Side-chain replacements in a minibinder against a bacterial Mrr-like domain protein

The starting design was an 81-residue minibinder set against a bacterial restriction system protein containing an Mrr-like N-terminal domain. All structures and outcomes here were computed by prediction, and none was measured in an assay.

Target sequence: MAVQGAASTQGLGSTGLTDQLTPRQMFCAPLLSALLFGGGSAGISDIYVHIRDIVPLSARDWESNPLERRLARWHTSLARAVHDFVNLGVFKEDGHARWGITEKGFAVAREFGLVTHDGVLIDRSLLRKQLYEFAAEFEKMYKVVTRPNPPPPIVVTEG

Starting binder: MDRDLIEALADIINEAGPGRLMVYVGDSTEPVTGEELLAVHDSGRITDDTAVRLKVRAASQEKTDDLYDRVEAAMDAVAAR

The two are predicted to dock like this:
Amino acid sequence: MAVQGAASTQGLGSTGLTDQLTPRQMFCAPLLSALLFGGGSAGISDIYVHIRDIVPLSARDWESNPLERRLARWHTSLARAVHDFVNLGVFKEDGHARWGITEKGFAVAREFGLVTHDGVLIDRSLLRKQLYEFAAEFEKMYKVVTRPNPPPPIVVTEG
Amino acid sequence: MDRDLIEALADIINEAGPGRLMVYVGDSTEPVTGEELLAVHDSGRITDDTAVRLKVRAASQEKTDDLYDRVEAAMDAVAAR
């Protein structure tokens, strides 16, 4: 069977029938809030629970992940968002299977209203209500920040 | 895992060059080359319980996005068959 060339999903958000993968930007505010609710750090299992609670995952998101059959497609989308945050300096590794928020990450969270200057965390129902607005704000941040992360030290000699 | 996906990943690794798309099989802490990925798959070492994990390092966010887009396209292509 001929493989159809995939037309890129344009724009943010899902259709009204949840038949597309959730764009990675939809995970940004939930990811930050997961770490905030964890006191600045969260293990991956707790992050997954929080994502399922906040993000209205589609049928496509729940399709089996061909890279890791015990997981769903949304786990790759989430990993991509985490990687973006690591590259932006928003997240850091914080032990085995655990992510921590950085000082820059707290500043981003405050800028977007996920936490007040007094340290009061966004209410979960408000977070759910504003998911699409948050996704749009984070997409703008990605487009403004185009500076690459420094490459890792690599021994590039092959042979 | 579907061999067409493995081939697509190997192609992306080779085309991107060293240190750009790092692919880890199972619990390994060492990334595989495209050739090694094919060999590991063809030897039967990638089972339904084997995780294939990715890390992307590229010169820019645009290049990073391009690599992820190619991986996701490969996953979609296999799922569509």

The binder's third helix lay against a helical, arginine-rich face of the target. Binder Asp65, Asp69, Glu72 and Asp76 formed salt bridges there, and binder Tyr68 rested on target Arg80 and His83. Nearby, the binder's first helix and second strand met a target loop running through Pro66, Leu67, Glu68 and Arg69. Each mutant was made from, and compared with, the incumbent, meaning the best design so far. Residues below are the binder's unless marked as the target's.

The first mutant had asparagine in place of Val52 and arginine in place of Ala59. Val52, on the second strand, lay against target Leu67 and shared a backbone hydrogen bond with it, while loop residue Ala59 grazed target Pro148. The predicted outcome was a large loss of binding. No reliable pose emerged. A polar amide may suit the target leucine poorly, though the arginine could also have been responsible.

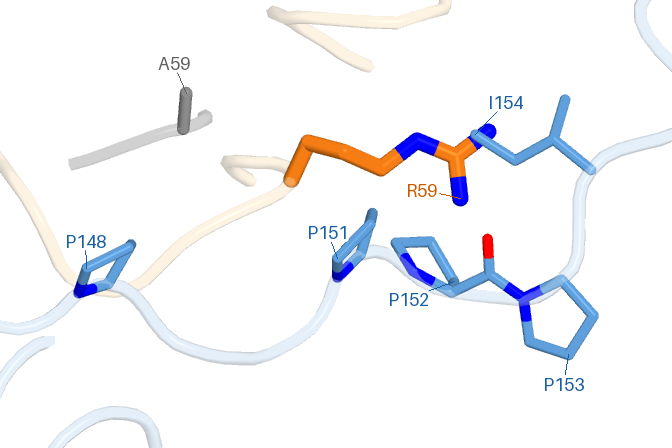
Arginine in place of Ala59, overlaid on the earlier pose near target Pro148 and Pro152, with the old side chain gray, the new one orange and target residues blue. Each close-up shows one of several predicted models, with close polar atoms joined by dashes; the description keeps to bonds found in a majority of the models.

Next came proline in place of Leu54, a strand residue that also touched target Leu67. This mutant was classed as strongly affinity-enhancing in prediction and became the incumbent. Proline kept the leucine contact, the pose shifted, and Arg53 gained a salt bridge to target Glu68. The ring restricts the backbone and may have held the strand in a shape that fitted the target loop.

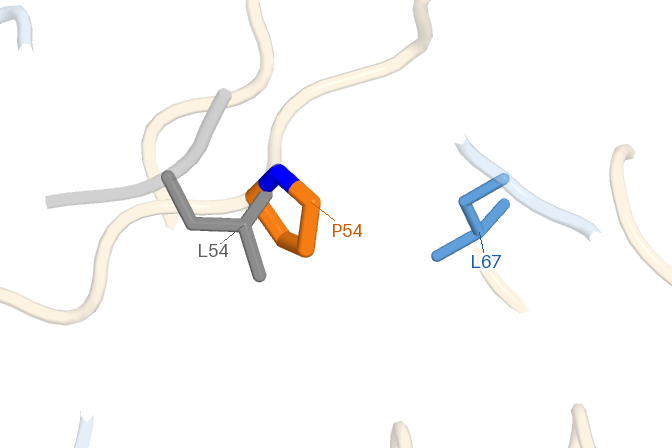
Proline in place of Leu54, beside target Leu67.

Tyrosine in place of Arg53 was paired with leucine in place of Lys55. On the strand, Arg53 bridged to target Glu68, and Lys55 had no lasting contact. Modelled in complex, the mutant was seemingly a weaker binder. Tyr53 met target Pro153 and Val155, and Leu55 met target His83, but in the shifted pose Gln61 lost its hydrogen bond to target Asp84 and Asp65 its bridge to target Arg80. The new nonpolar contacts apparently did not repay the polar ones lost.

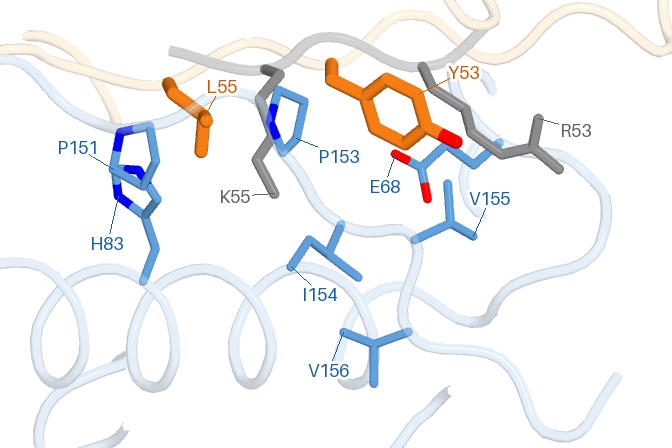
Tyrosine in place of Arg53 and leucine in place of Lys55, with target Glu68, His83, Pro153 and Val155.

Another mutant carried alanine in place of Leu5 and serine in place of Ala58. Leu5, in the first helix, leaned on target Pro66 and Leu67, whereas loop residue Ala58 had no regular partner. Computed affinity turned out far lower, and the binder could not be placed with confidence. Shortening the leucine plausibly removed hydrophobic cover from the target loop, although neither replacement was tested alone.

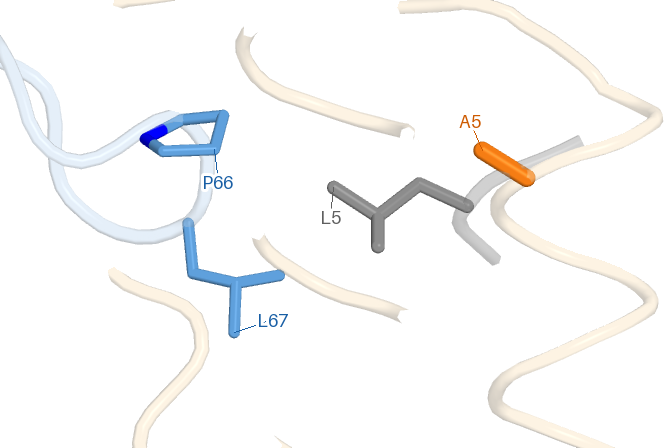
Alanine in place of Leu5, overlaid on the earlier pose beside target Pro66 and Leu67.

Glutamine was then tried in place of Tyr68, the third-helix residue that lay across target Arg80 and His83 and hydrogen-bonded to the histidine. All told, this mutant was predicted to bind far more weakly, with no dependable pose. Glutamine can form hydrogen bonds, but it lacks the broad aromatic face that this site probably needed.

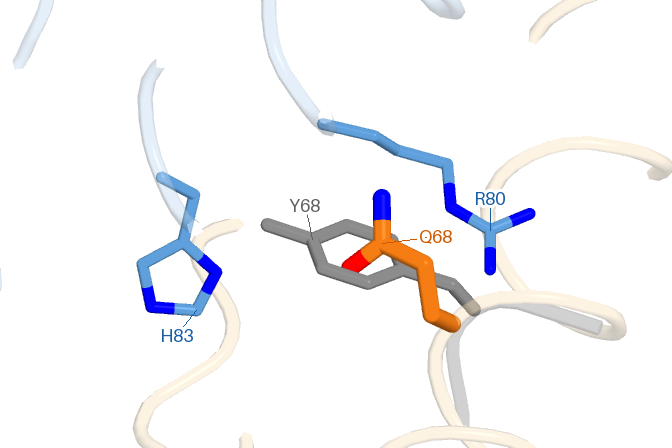
Glutamine in place of Tyr68, set on the earlier pose with target Arg80 and His83.

Serine in place of Val56 came with tryptophan in place of Gln61. Strand residue Val56 touched target His83 and hydrogen-bonded to it through the backbone, and Gln61, in the third helix, bonded to target Asp84. The computed result was a large loss of binding, with the pose unresolved. Either lost nonpolar packing or a bulky ring at a polar site could explain it.

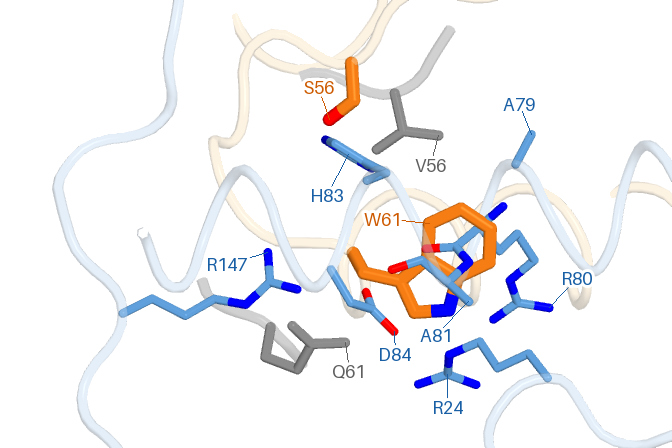
Serine in place of Val56 and tryptophan in place of Gln61, on the earlier pose near target Arg80, His83 and Asp84.

The next mutant had leucine in place of Lys55, which lacked a steady partner, and alanine in place of Ser60, a loop residue that brushed target Arg147. Prediction classed it as strongly affinity-reducing and gave no trustworthy complex. The sparse original contacts did not explain so large an effect.

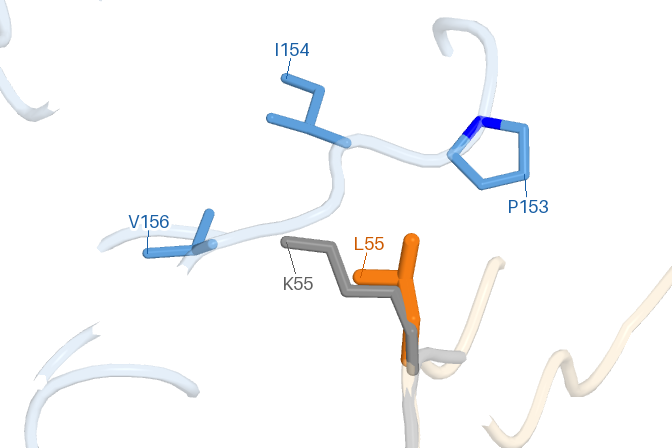
Leucine in place of Lys55, overlaid on the earlier pose near target Pro153, Ile154 and Val156.

Lysine in place of Arg53 and leucine in place of Tyr68 altered both the partner of target Glu68 and the ring on target Arg80 and His83. As modelled, this appeared to be a much weaker binder, without a settled pose. Lysine preserved the charge, whereas leucine gave up both ring and hydroxyl, making it the likelier, though unproven, cause.

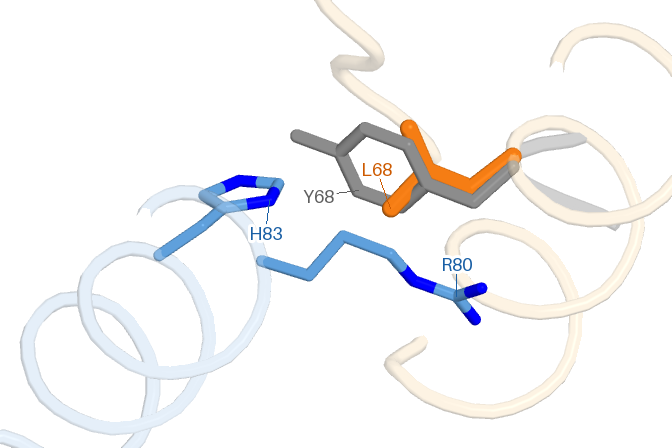
Leucine in place of Tyr68, on the earlier pose beside target Arg80 and His83.

Methionine in place of Ala59, which had no consistent contact in the incumbent, was combined with glutamine in place of Tyr68, again at target Arg80 and His83. Predicted affinity came out far lower, and the placement was uncertain. The glutamine alone had produced a similar result, so little could be learned about the methionine.

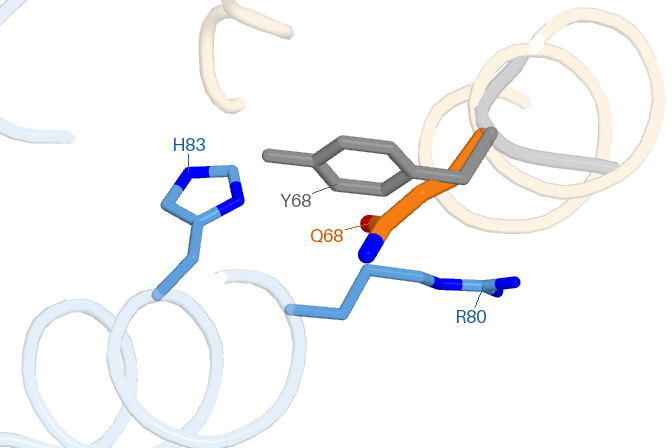
Glutamine in place of Tyr68, superimposed on the earlier pose at target Arg80 and His83.

Alanine went in place of Pro54, which sat against target Leu67. Overall, the mutant was expected to bind much more weakly, and no clear pose was found. Since both the larger leucine and the smaller alanine ranked below proline, backbone shape seemed to matter more here than bulk.

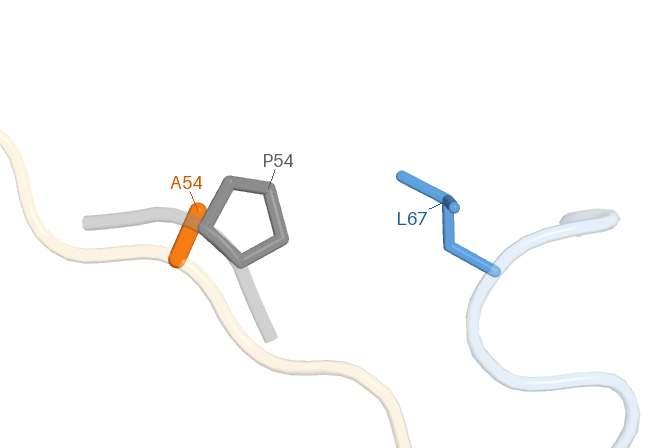
Alanine in place of Pro54, on the earlier pose next to target Leu67.

Tyrosine in place of Met1 accompanied isoleucine in place of Lys55. The terminal methionine touched target Leu67, while the lysine had no stable contact. The outcome was a large predicted loss of binding, with no reliable new contacts to read. A rigid ring may fit the leucine less well than flexible methionine, but the isoleucine could not be cleared of blame.

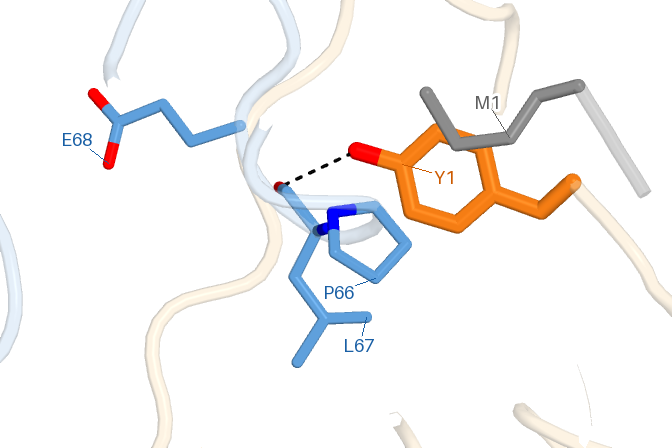
Tyrosine in place of Met1, with target Pro66, Leu67 and Glu68.

A further mutant held isoleucine in place of Arg57 and phenylalanine in place of Val71. Loop residue Arg57 skimmed target Pro152, and Val71, in the third helix, only just reached target Leu67. The computed classification was strongly affinity-reducing, with no convincing pose. Such light contacts offered little explanation, though phenylalanine might have crowded its neighbours.

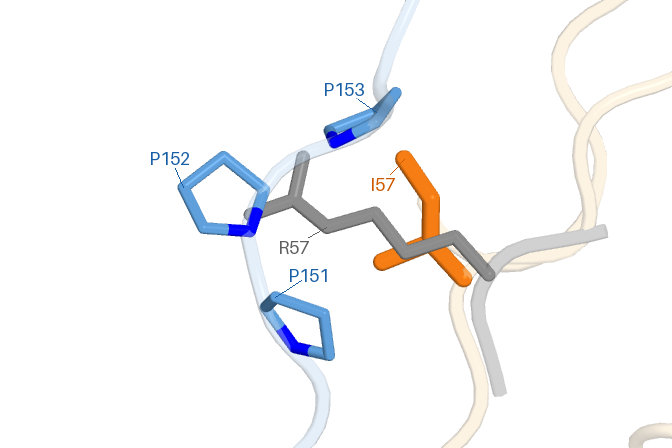
Isoleucine in place of Arg57, overlaid on the earlier pose by target Pro151, Pro152 and Pro153.

Glutamate in place of Leu5 was joined by phenylalanine in place of Tyr68. The leucine had covered target Pro66 and Leu67, and the tyrosine target Arg80 and His83. In the model this looked like a far weaker binder, and its position was undetermined. A charge on the hydrophobic patch and the missing tyrosine hydroxyl were both plausible costs, which this pairing could not separate.

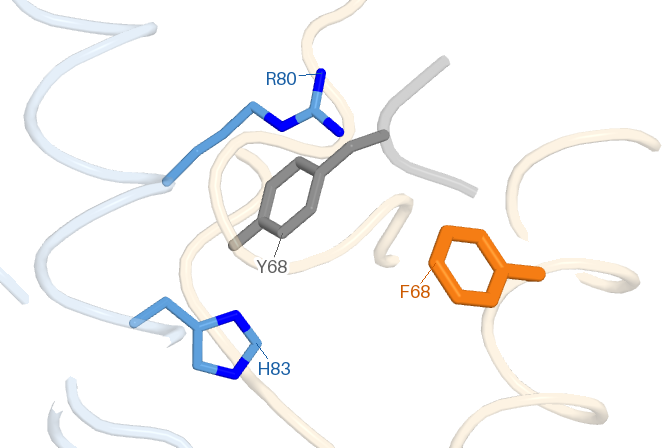
Phenylalanine in place of Tyr68, set on the earlier pose with target Arg80 and His83.

Asparagine was tried alone in place of Ser60, which made only glancing contact with target Arg147. Modelled affinity proved far lower, with no secure pose. The contact did not account for this. Serine just before a helix often caps its start, so the replacement may have disturbed the entry into the third helix.

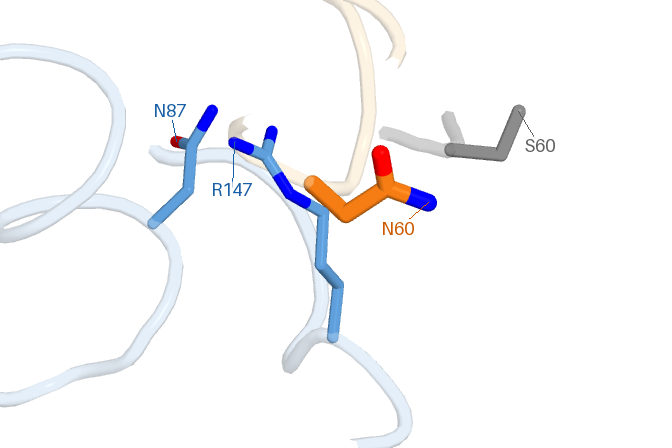
Asparagine in place of Ser60, on the earlier pose near target Asn87 and Arg147.

Serine in place of Pro54, the neighbour of target Leu67, came with leucine in place of Arg57, which brushed target Pro152. On balance, the mutant was predicted to bind far more weakly. Ser54 hydrogen-bonded to target Leu67 and Glu68, and Leu57 found no steady partner. The pose moved, taking Met1 and Leu5 off target Leu67 and Ala51 off target Glu68. The added hydrogen bonds seemingly could not compensate for the rearranged packing.

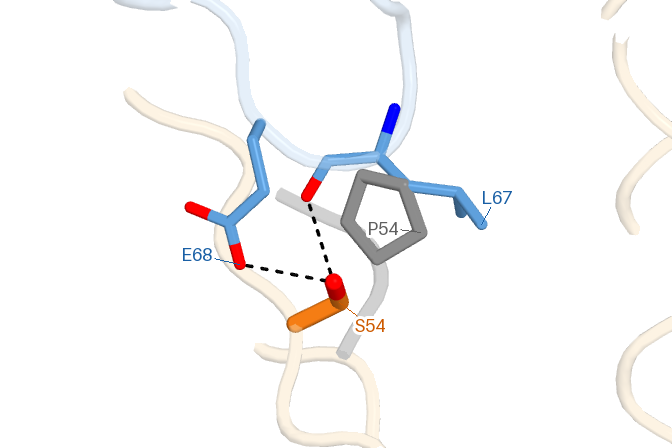
Serine in place of Pro54, with the old binder laid onto the new pose at target Leu67 and Glu68.

Alanine in place of Arg45 was paired with isoleucine in place of Val56. Arg45 lay in a loop without a lasting target contact, and Val56 rested on target His83. The calculation gave a large loss of binding and no dependable complex. The contacts did not reveal why, although Arg45 may have supported the binder's own fold.

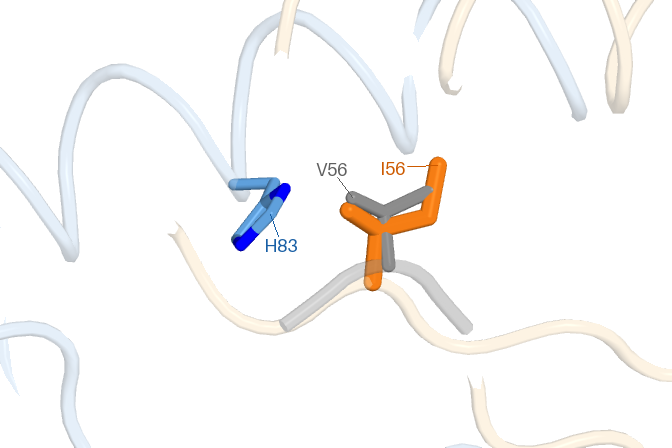
Isoleucine in place of Val56, overlaid on the earlier pose beside target His83.

Leucine in place of Ala51 and glutamate in place of Asp69 changed a loop residue touching target Glu68 and a helix residue bridging to target Arg80. The pair was classed as strongly affinity-reducing in prediction, and no pose was well supported. Both replacements kept the chemical character but lengthened the side chain, suggesting that at least one site had little room to spare.

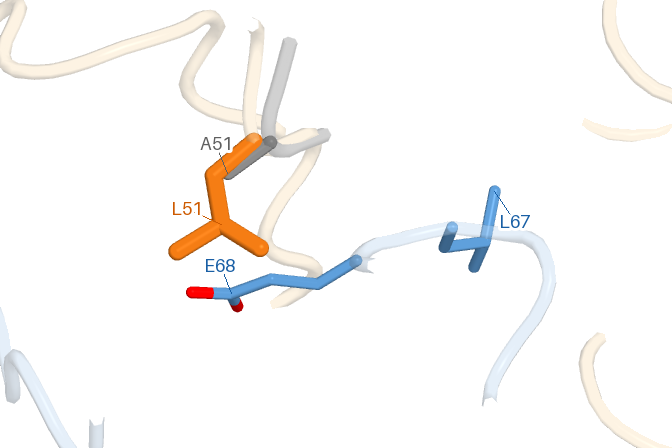
Leucine in place of Ala51, on the earlier pose with target Leu67 and Glu68.

Glutamine in place of Arg20, a loop residue with no regular target contact, was combined with isoleucine in place of Val56, beside target His83. Modelled with the target, this was seemingly a much stronger binder, and it became the incumbent. Gln20 made no steady contact, and Ile56 lay against the histidine without the earlier backbone hydrogen bond. Gln61 gained a hydrogen bond to target Asn87, while Arg53 lost its bridge to target Glu68. Fuller packing or less positive charge facing the target's arginines may have helped. Isoleucine had fared badly alongside Ala45, however, and neither replacement could be credited alone.

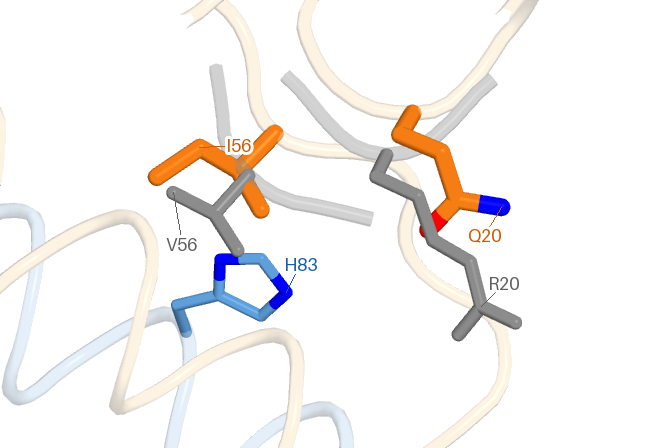
Isoleucine in place of Val56 and glutamine in place of Arg20, with target His83.

On this incumbent, asparagine was put in place of Pro54, which still touched target Leu67. Predicted affinity turned out far lower, and no reliable pose remained. As with the other residues tried here, the absence of proline's backbone restraint was the likely reason.

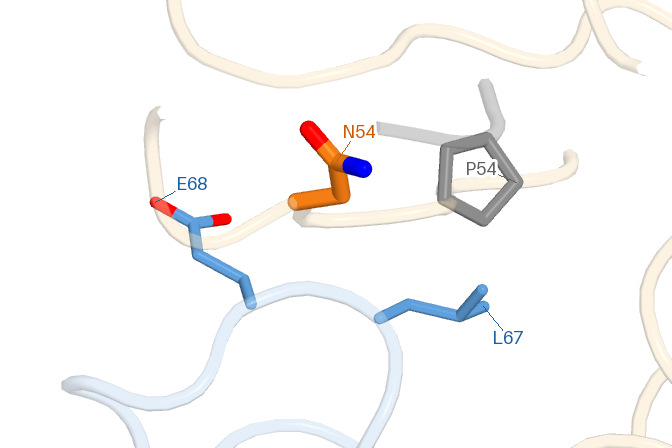
Asparagine in place of Pro54, on the earlier pose near target Leu67 and Glu68.

The best design overall carried glutamine in place of Arg20, proline in place of Leu54 and isoleucine in place of Val56. It ranked far above the start in predicted binding, and its interface was modelled with confidence.

Final binder: MDRDLIEALADIINEAGPGQLMVYVGDSTEPVTGEELLAVHDSGRITDDTAVRPKIRAASQEKTDDLYDRVEAAMDAVAAR

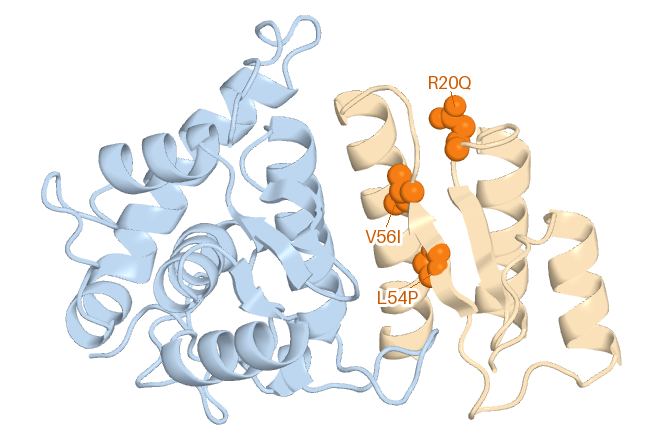
The whole final complex, with the target pale blue, the binder pale orange and the side chains that differ from the start as orange spheres.

At the target's Pro66 and Leu67, the predictions favored a hydrophobic surface, supplied by Met1, Leu5, Leu9, Val52, Pro54 and Met75, together with a backbone hydrogen bond from Val52. The clearest preference was for proline at binder position 54, which beat leucine, alanine and asparagine in single replacements.

On the target's helical face, they favored tyrosine at binder position 68 against target Arg80 and His83. The best design also placed a branched nonpolar residue, Ile56, against that histidine, and Gln61 within hydrogen-bonding reach of target Asp84 and Asn87. The isoleucine was favored only in company with Gln20. Acidic Asp65, Asp69, Glu72 and Asp76 between them met target Arg24, Arg60, Arg73 and Arg80, although no mutant tested removing these charges.

The predictions argued against giving up Pro54 or Tyr68 and, on the weaker evidence of paired replacements, against small or polar residues in the hydrophobic patch. They also favored keeping Ser60 and treating Arg45, Lys55 and Arg57 with caution, since mutants that changed them ranked lower even though these residues made little or no contact with the target.